# Mutating a minibinder against the flagellar protein FlgN

The target is the flagellar protein FlgN from an Opitutae bacterium.

Target sequence: MSIEPKDFEFFLNALETHENLLHAETQAIAAKHLDTIESILEKKDESLRLLLEAKDLLGEDPTKNKSADKLIDRVIELQKRNAELFKKLVDRQTAKENSEGKIDLKPIDQRLKKAYSKSTYDSNSRLNF

Starting minibinder: MSEDEEELEELLRQLEELEEEEEEIPEEDPDAIAKALKLMKRQIRVMVKFVRFYLRRRRKRRQ

Predicted complex (target, then binder):
């Protein structure tokens, strides 16, 4: 079975639309503009719904096409990058509230590192490479 | 630990769990892309909760 050209074009367009939202998200996180970040996240949720529908229409693995594989990788990498930037923003906000005496939590980077290193990694994940 | 601190800690745990799930998707899985996209949607939901948490707290500070 092969991918129909029109379904493939629809999938690529959905990917590019989502990529544009990821770029807008990067800028909103850098600006620390929480209202804008919320708006973009809601748009990303709808964009992913459409992207999943477009993926279902393909019927085959789109990564066999080199352009699609590259764009998919770019979207995944941008999502990972934005998630890291977002965690840094949360950490800064938490540290600010701690210094104002409003909450008593360690910075998010230390909390995530502690949870990650102590959960299942030390005892059960020795084959996970 | 206050109720807000518990909520923040739970959200941090959810985000870390989802990132670990994404890393565990094999590249050769024929459904890997769909699984990655579905995990991205779940990550977005958690991120929205983070943003709304801080927007709510900011509003309280201005009162």
């Amino acid at each position: 079975m092969s991918i129909e050209p029109k379904d493939f074009e629809f999938f690529l367009n959905a990917l590019e639309t989502h990529e544009n939202l990821l770029h807008a998200e990067t800028q909103a996180i850098a600006a620390k503009h929480l209202d804008t970040i919320e708006s973009i996240l809601e748009k990303k949720d709808e964009s992913l719904r459409l992207l999943l529908e477009a993926k279902d229409l393909l019927g085959e693995d789109p990564t066999k096409n080199k352009s699609a594989d590259k764009l998919i990788d770019r979207v995944i990498e941008l999502q990972k990058r934005n998630a890291e930037l977002f965690k840094k923003l949360v950490d800064r906000q938490t540290a600010k509230e701690n210094s104002e005496g409003k909450i008593d939590l360690k910075p998010i980077d230390q909390r995530l590192k502690k949870a990650y290193s102590k959960s299942t990694y030390d005892s059960n994940s020795r084959l996970n490479f | 630990m206050s109720e807000d601190e518990e909520e923040l800690e739970e959200l941090l745990r959810q985000l870390e769990e989802l990132e670990e799930e994404e890393e565990e998707i094999p590249e050769e899985d024929p459904d890997a892309i769909a699984k990655a996209l579905k995990l991205m949607k779940r990550q977005i939901r958690v991120m929205v909760k983070f943003v709304r948490f801080y927007l709510r707290r900011r509003r309280k500070r201005r009162q």

Every structure and binding outcome here comes from prediction, and none has been measured.

1. Once E20S+M40E is made, the predicted interaction with the target is severely undermined. The binder's Met40, on helix 2, rests against target Leu48, Ile76 and Gln79. With glutamate there, the binder docks differently, placing the new charge by target Ala83 and Phe86 and near the like-charged Glu25. Position 20 has no steady contact either way, so charge in a largely nonpolar site is the likelier problem.

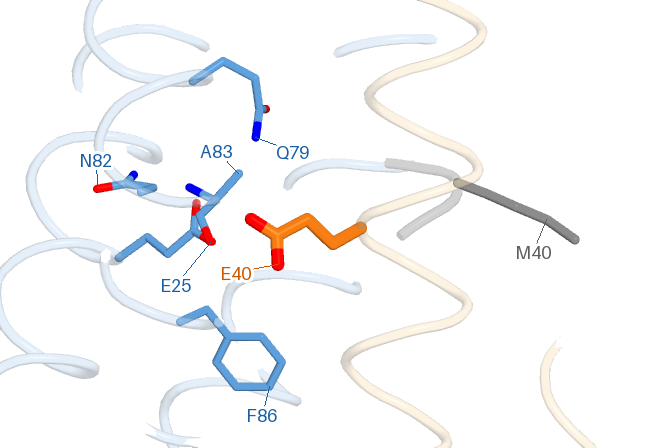
M40E near target Glu25, Ala83 and Phe86, with the old binder laid onto the new pose, the old side chain gray, the new one orange and target residues blue. In every panel, a dashed line is a polar contact in that particular model; the discussion ignores those that don't recur across predictions.

2. E16L+R52K is expected to leave binding about as is. Leu16 gives helix 1 a new contact with target Leu112. On helix 2, Lys52 still touches target Glu38 but lacks arginine's salt bridges to Glu38 and Glu42. Either those bridges are dispensable or the new contact offsets them. The starting design remains the incumbent.

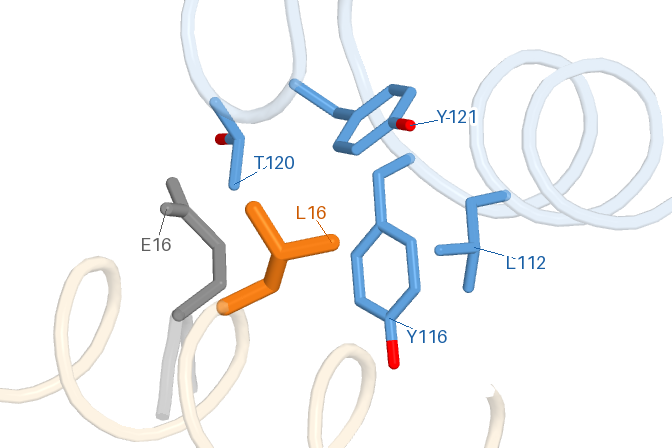
E16L with target Leu112, Tyr116, Thr120 and Tyr121.

3. The E20A+E28G variant should, by prediction, bind about as well as the incumbent. Neither the binder's position 20 in helix 1 nor its position 28 in the loop holds a steady contact, before or after. Binder Leu55 picks up target Glu38 to no evident benefit, and neither mutation is kept.

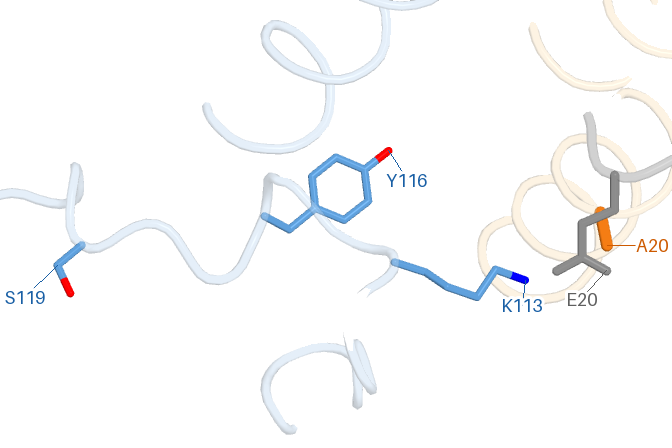
E20A with target Lys113, Tyr116 and Ser119.

4. Predicted binding after L37Q+L55V is much weaker. In the incumbent, these helix 2 leucines cover nonpolar target residues: Leu37 meets Leu51 and Leu52, and Leu55 meets Leu34. The variant cannot be placed reliably, so its contacts are unknown. A polar amide among leucines could be responsible, as could the shorter valine, which is less at home in a helix.

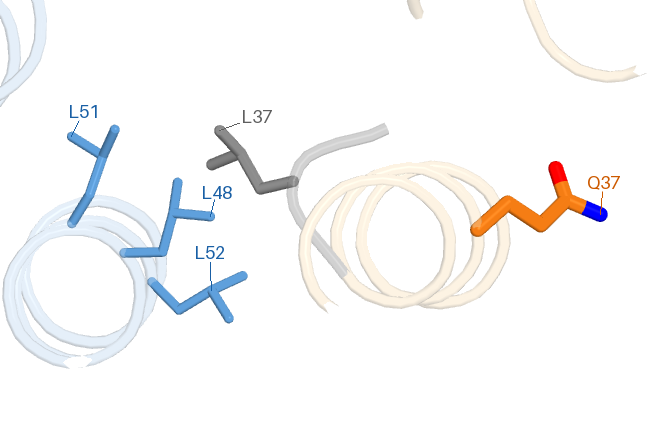
L37Q laid onto the earlier design's pose, beside target Leu48, Leu51 and Leu52.

5. With L15Y+V51K in place, the modelled interaction is badly undermined. Binder Val51 nestles among target Leu34, Ile37, Glu38 and Phe86, whereas Lys51 lies against Ile76 in a shifted pose. Tyr15 adds target Ala83 and Phe86 to leucine's contact with Lys87, but helix 1 lets go of target Ile103, Leu105 and Arg111. Lysine probably fits poorly in valine's mostly hydrophobic niche, though its effect is not isolated.

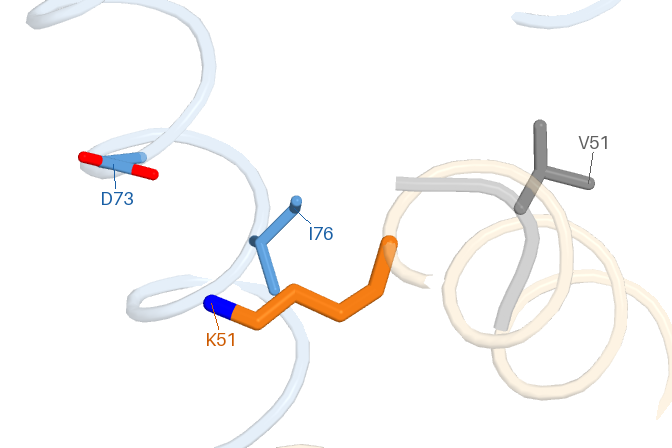
V51K with target Asp73 and Ile76, the old binder laid onto the new pose.

6. E5L+F50Y is expected to weaken binding. Near the start of helix 1, Glu5 touches target Ile103 and Asp104 and hydrogen-bonds to the latter's backbone. Leu5 gives this up for Leu105 and Ile108. Binder Tyr50 keeps phenylalanine's partners, target Phe86 and Val90, but brings a hydroxyl to a greasy patch. Either change could carry the cost, and both are dropped.

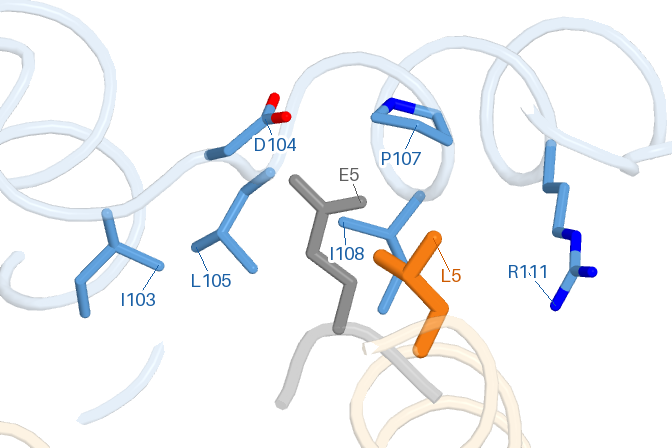
E5L with target Ile103, Asp104, Leu105 and Ile108.

7. The E5D+V48A variant is predicted to bind about as tightly as the incumbent. Binder Asp5 preserves the hydrogen bond to the backbone of target Asp104 and adds a contact with Leu105. Ala48, on helix 2, still reaches target Leu41. Shorter side chains seem acceptable at both sites, even though the salt bridge from binder Glu19 to target Lys87 disappears. The incumbent stays.

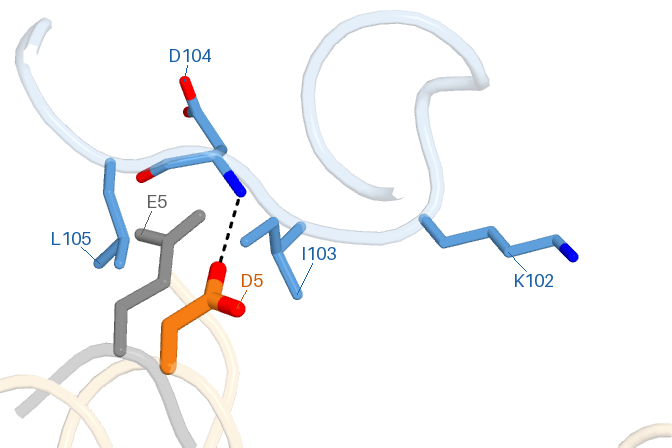
E5D with target Lys102, Ile103, Asp104 and Leu105.

8. Computed binding after E19R+F50W is about the same. Binder Arg19 still lies against target Lys87 but cannot form glutamate's salt bridge. The larger Trp50 extends beyond target Phe86 and Val90 to Leu89 and Gln93. The pose shifts and some other contacts lapse, so gains and losses may cancel. Neither mutation is carried forward.

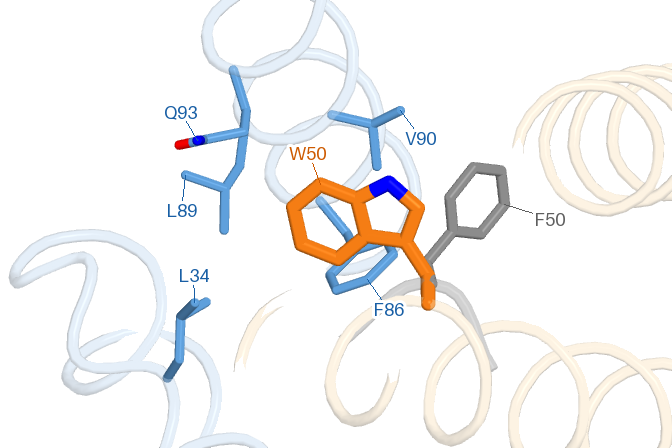
F50W with target Phe86, Leu89, Val90 and Gln93.

9. Once I33K+L55V is made, the predicted interaction is sharply undermined, and no trustworthy pose emerges. In the incumbent, Ile33 sets the start of helix 2 against target Lys55, Pro62 and Thr63, so a lysine there could meet charge repulsion. But L55V, which alters the contact with target Leu34, also appears in variant 4 and might explain both losses.

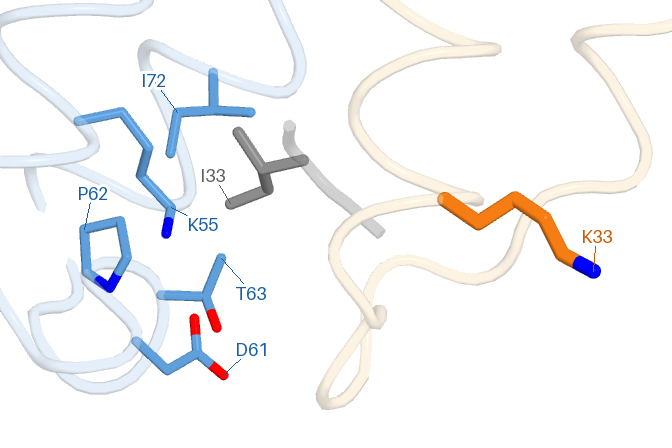
I33K laid onto the earlier design's pose, near target Lys55, Pro62 and Thr63.

10. I33V+A34V is expected to leave binding essentially unchanged. Binder Val33 trades isoleucine's partners for target Ile72. Its neighbor, which as alanine only grazes target Leu52, now leans on Lys55. This end of helix 2 appears to accept more than one nonpolar arrangement, and the incumbent stands.

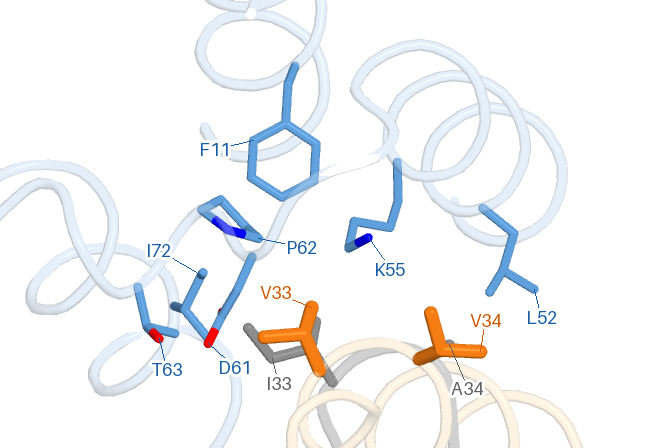
I33V+A34V with target Leu52, Lys55, Pro62, Thr63 and Ile72.

11. The L37V+K41R variant should match the incumbent in predicted binding. Binder Val37 touches target Leu48 and Leu52 instead of Leu51 and Leu52. Arg41 retains lysine's salt bridge to target Asp45 and its contact with Leu48, and adds Arg49. Each mutation preserves its site's chemistry, which plausibly explains the tie. Neither is kept.

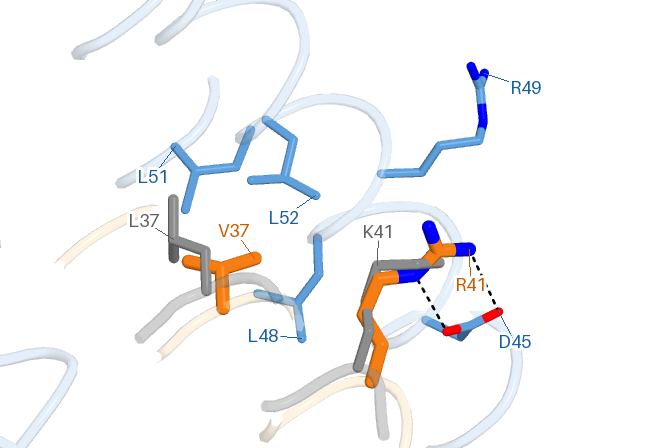
L37V+K41R with target Asp45, Leu48, Arg49, Leu51 and Leu52.

12. Modelled binding after E19M+Y54M is about the same. Binder Met19 leaves target Lys87 for Ala83 and Glu84. Met54 keeps target Val90 and Gln93 and gains Leu34, but loses tyrosine's contact with Glu97 and hydrogen bond to Thr94. New salt bridges, from binder Glu16 to target Lys87 and binder Glu23 to target Lys80, may compensate. The incumbent is unchanged.

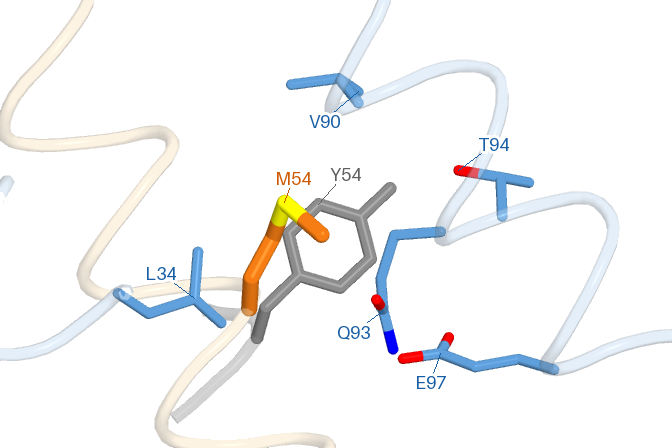
Y54M with target Leu34, Val90, Gln93, Thr94 and Glu97.

13. With R52M+R58W, the computed interaction is greatly undermined. Binder Met52 touches target Glu38 without arginine's salt bridges, and position 58 has no steady partner before or after. Variant 2 loses the same bridges without penalty, so contacts alone do not explain this. One possibility is that removing two positive charges reduces the attraction to an acidic stretch of the target.

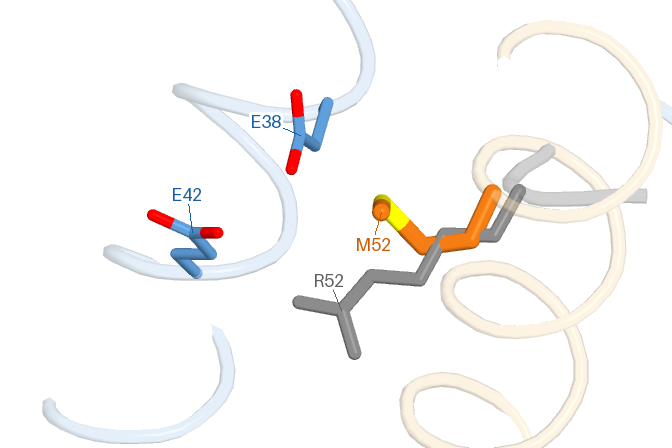
R52M with target Glu38 and Glu42.

14. E5A+E16S is expected to leave binding much as it is. Binder Ala5 only brushes target Ile103, Asp104 and Leu105, without the backbone hydrogen bond, and position 16 has no lasting contact in either form. That bond therefore looks optional, making its loss a poor explanation for variant 6. The starting design stays.

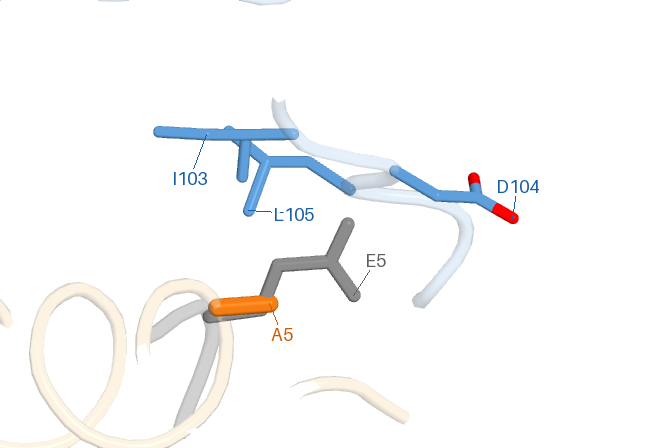
E5A with target Ile103, Asp104 and Leu105.

15. The E20I+L55F variant is predicted to bind far less tightly than the incumbent. Binder Phe55 keeps target Leu34 and adds Asp35, while position 20 still has no steady partner. Elsewhere, binder Val51 loses target Ile37 and binder Leu12 loses target Arg111. A rigid ring might disturb nearby packing, but both contacts also vanish in variant 8, so the size of the drop is unexplained.

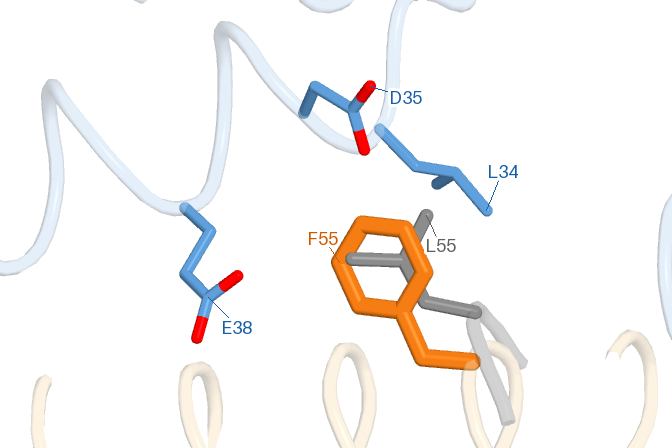
L55F with target Leu34, Asp35 and Glu38.

16. Predicted binding after L12M+I44T is stronger. On helix 1, Met12 keeps target Arg111 and also reaches Ile108. In the middle of helix 2, Thr44 retains target Leu41, Lys44 and Asp45 but releases Leu48, and the binder's adjacent Gln43 gains a hydrogen bond to target Gln79. A small polar residue may suit this partly charged spot, though the two mutations cannot be separated. This variant becomes the incumbent.

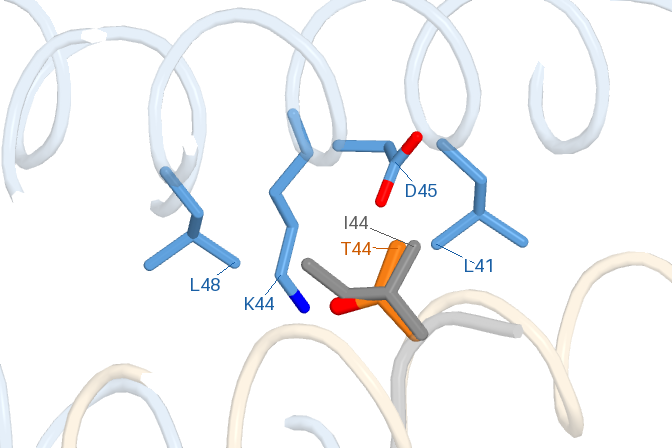
I44T with target Leu41, Lys44, Asp45 and Leu48.

17. Once L15F+E22L is added, the modelled interaction is strengthened. Binder Phe15 spreads across target Ala83, Phe86 and Lys87, where leucine meets only Lys87. Leu22 lies against target Lys80, whereas the incumbent's Glu22 has no steady contact. The pose shifts, and binder Met12 gains target Val90. Broader nonpolar packing along helix 1 is a plausible cause, and both mutations join the incumbent.

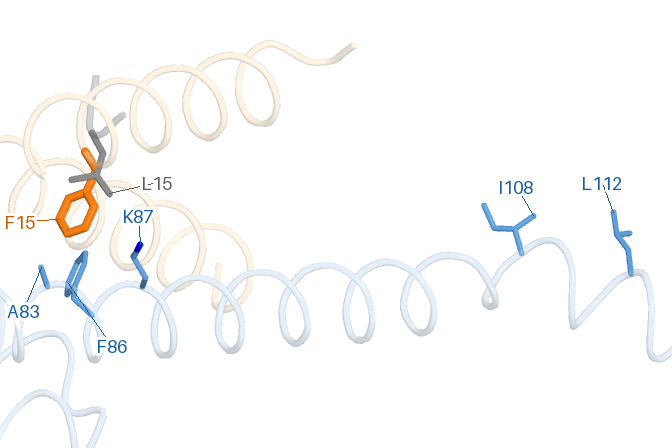
L15F with target Ala83, Phe86 and Lys87.

18. F15L+Y54M is expected to leave binding about level with the new incumbent. Binder Leu15 retreats to target Lys87 alone, and Met54 again exchanges target Thr94 and Glu97 for Leu34. The tie cautions against crediting Phe15 alone for the previous gain, although Met54 could be masking a loss. Phe15 and Tyr54 stay.

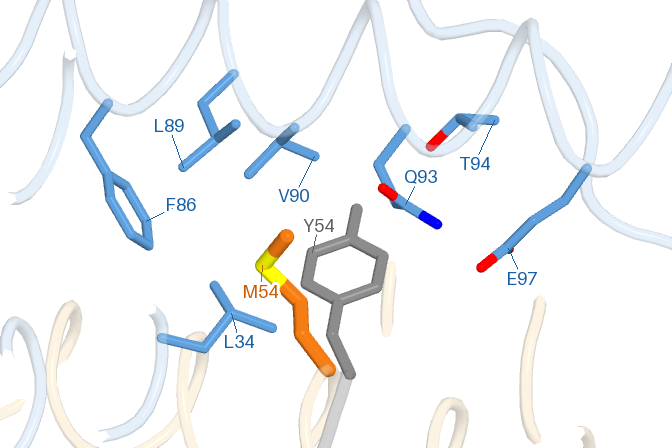
Y54M with target Leu34, Phe86, Val90, Gln93, Thr94 and Glu97.

19. The F50M+L55K variant should, as modelled, bind about as well as the incumbent. Binder Met50 covers target Phe86 and Val90, as phenylalanine does. Lys55 maintains the contact with target Leu34 and forms salt bridges with Asp35 and Glu38. A flexible chain with a charged tip seems compatible with this boundary between nonpolar and acidic surface, but the pair is not adopted.

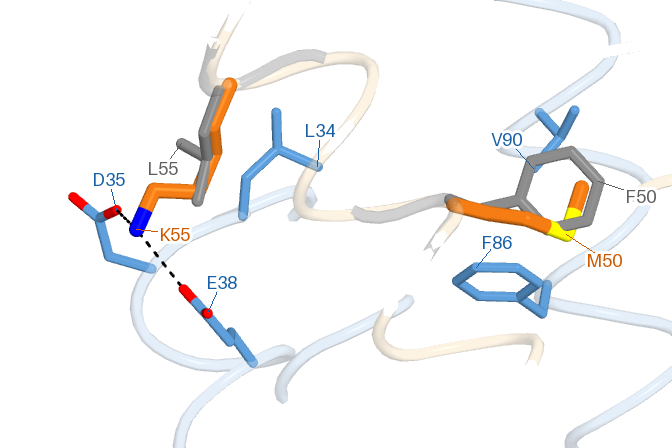
F50M+L55K with target Leu34, Asp35, Glu38, Phe86 and Val90, the old binder laid onto the new pose.

The best design overall is variant 17, which carries L12M+L15F+E22L+I44T and is predicted to bind far better than the starting design.

Final sequence: MSEDEEELEELMRQFEELEEELEEIPEEDPDAIAKALKLMKRQTRVMVKFVRFYLRRRRKRRQ

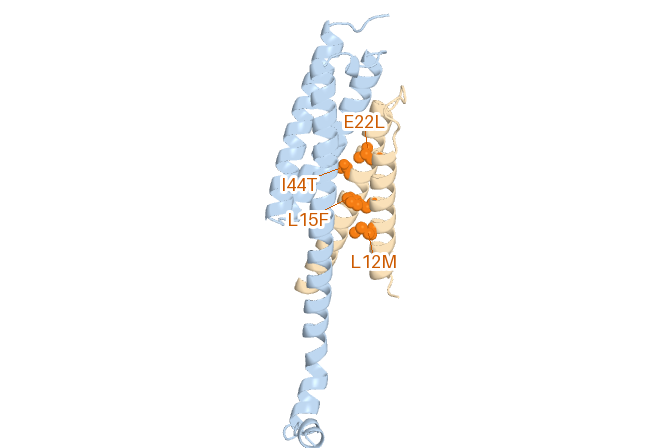
The final complex, with the target pale blue, the binder pale orange and the side chains that differ from the start shown as orange spheres.

Against FlgN, the predictions favor a mostly nonpolar stripe along the binder's helix 2. Ile33, Leu37 and Met40 cover the region around target Leu48, Leu51, Leu52 and Ile72. Met47 and Val48 meet target Leu41, and Phe50, Val51 and Tyr54 cover target Leu34, Phe86 and Val90. Size is somewhat negotiable: in paired mutations, valine is tolerated at 33 and 37, alanine at 48, tryptophan or methionine at 50, and methionine at 54.

Beside that stripe, the favored design answers the target's acids with positive charge: binder Lys41 and Arg45 at Asp45, Arg52 at Glu38 and Glu42, Arg58 at Asp35, and Arg57 and Arg61 at Glu97. The predicted gains come in pairs, binder Met12 with the small polar Thr44, and Phe15 with Leu22. Together they leave helix 1 presenting hydrophobic side chains to the target from Lys80 to Val90.

The predictions argue against charged or polar residues at binder positions 33, 37, 40 and 51, valine or phenylalanine at 55, the E5L+F50Y pair, and removing the positive charges at 52 and 58 together. Each warning rests on double mutations, so the blame on any single residue remains an inference.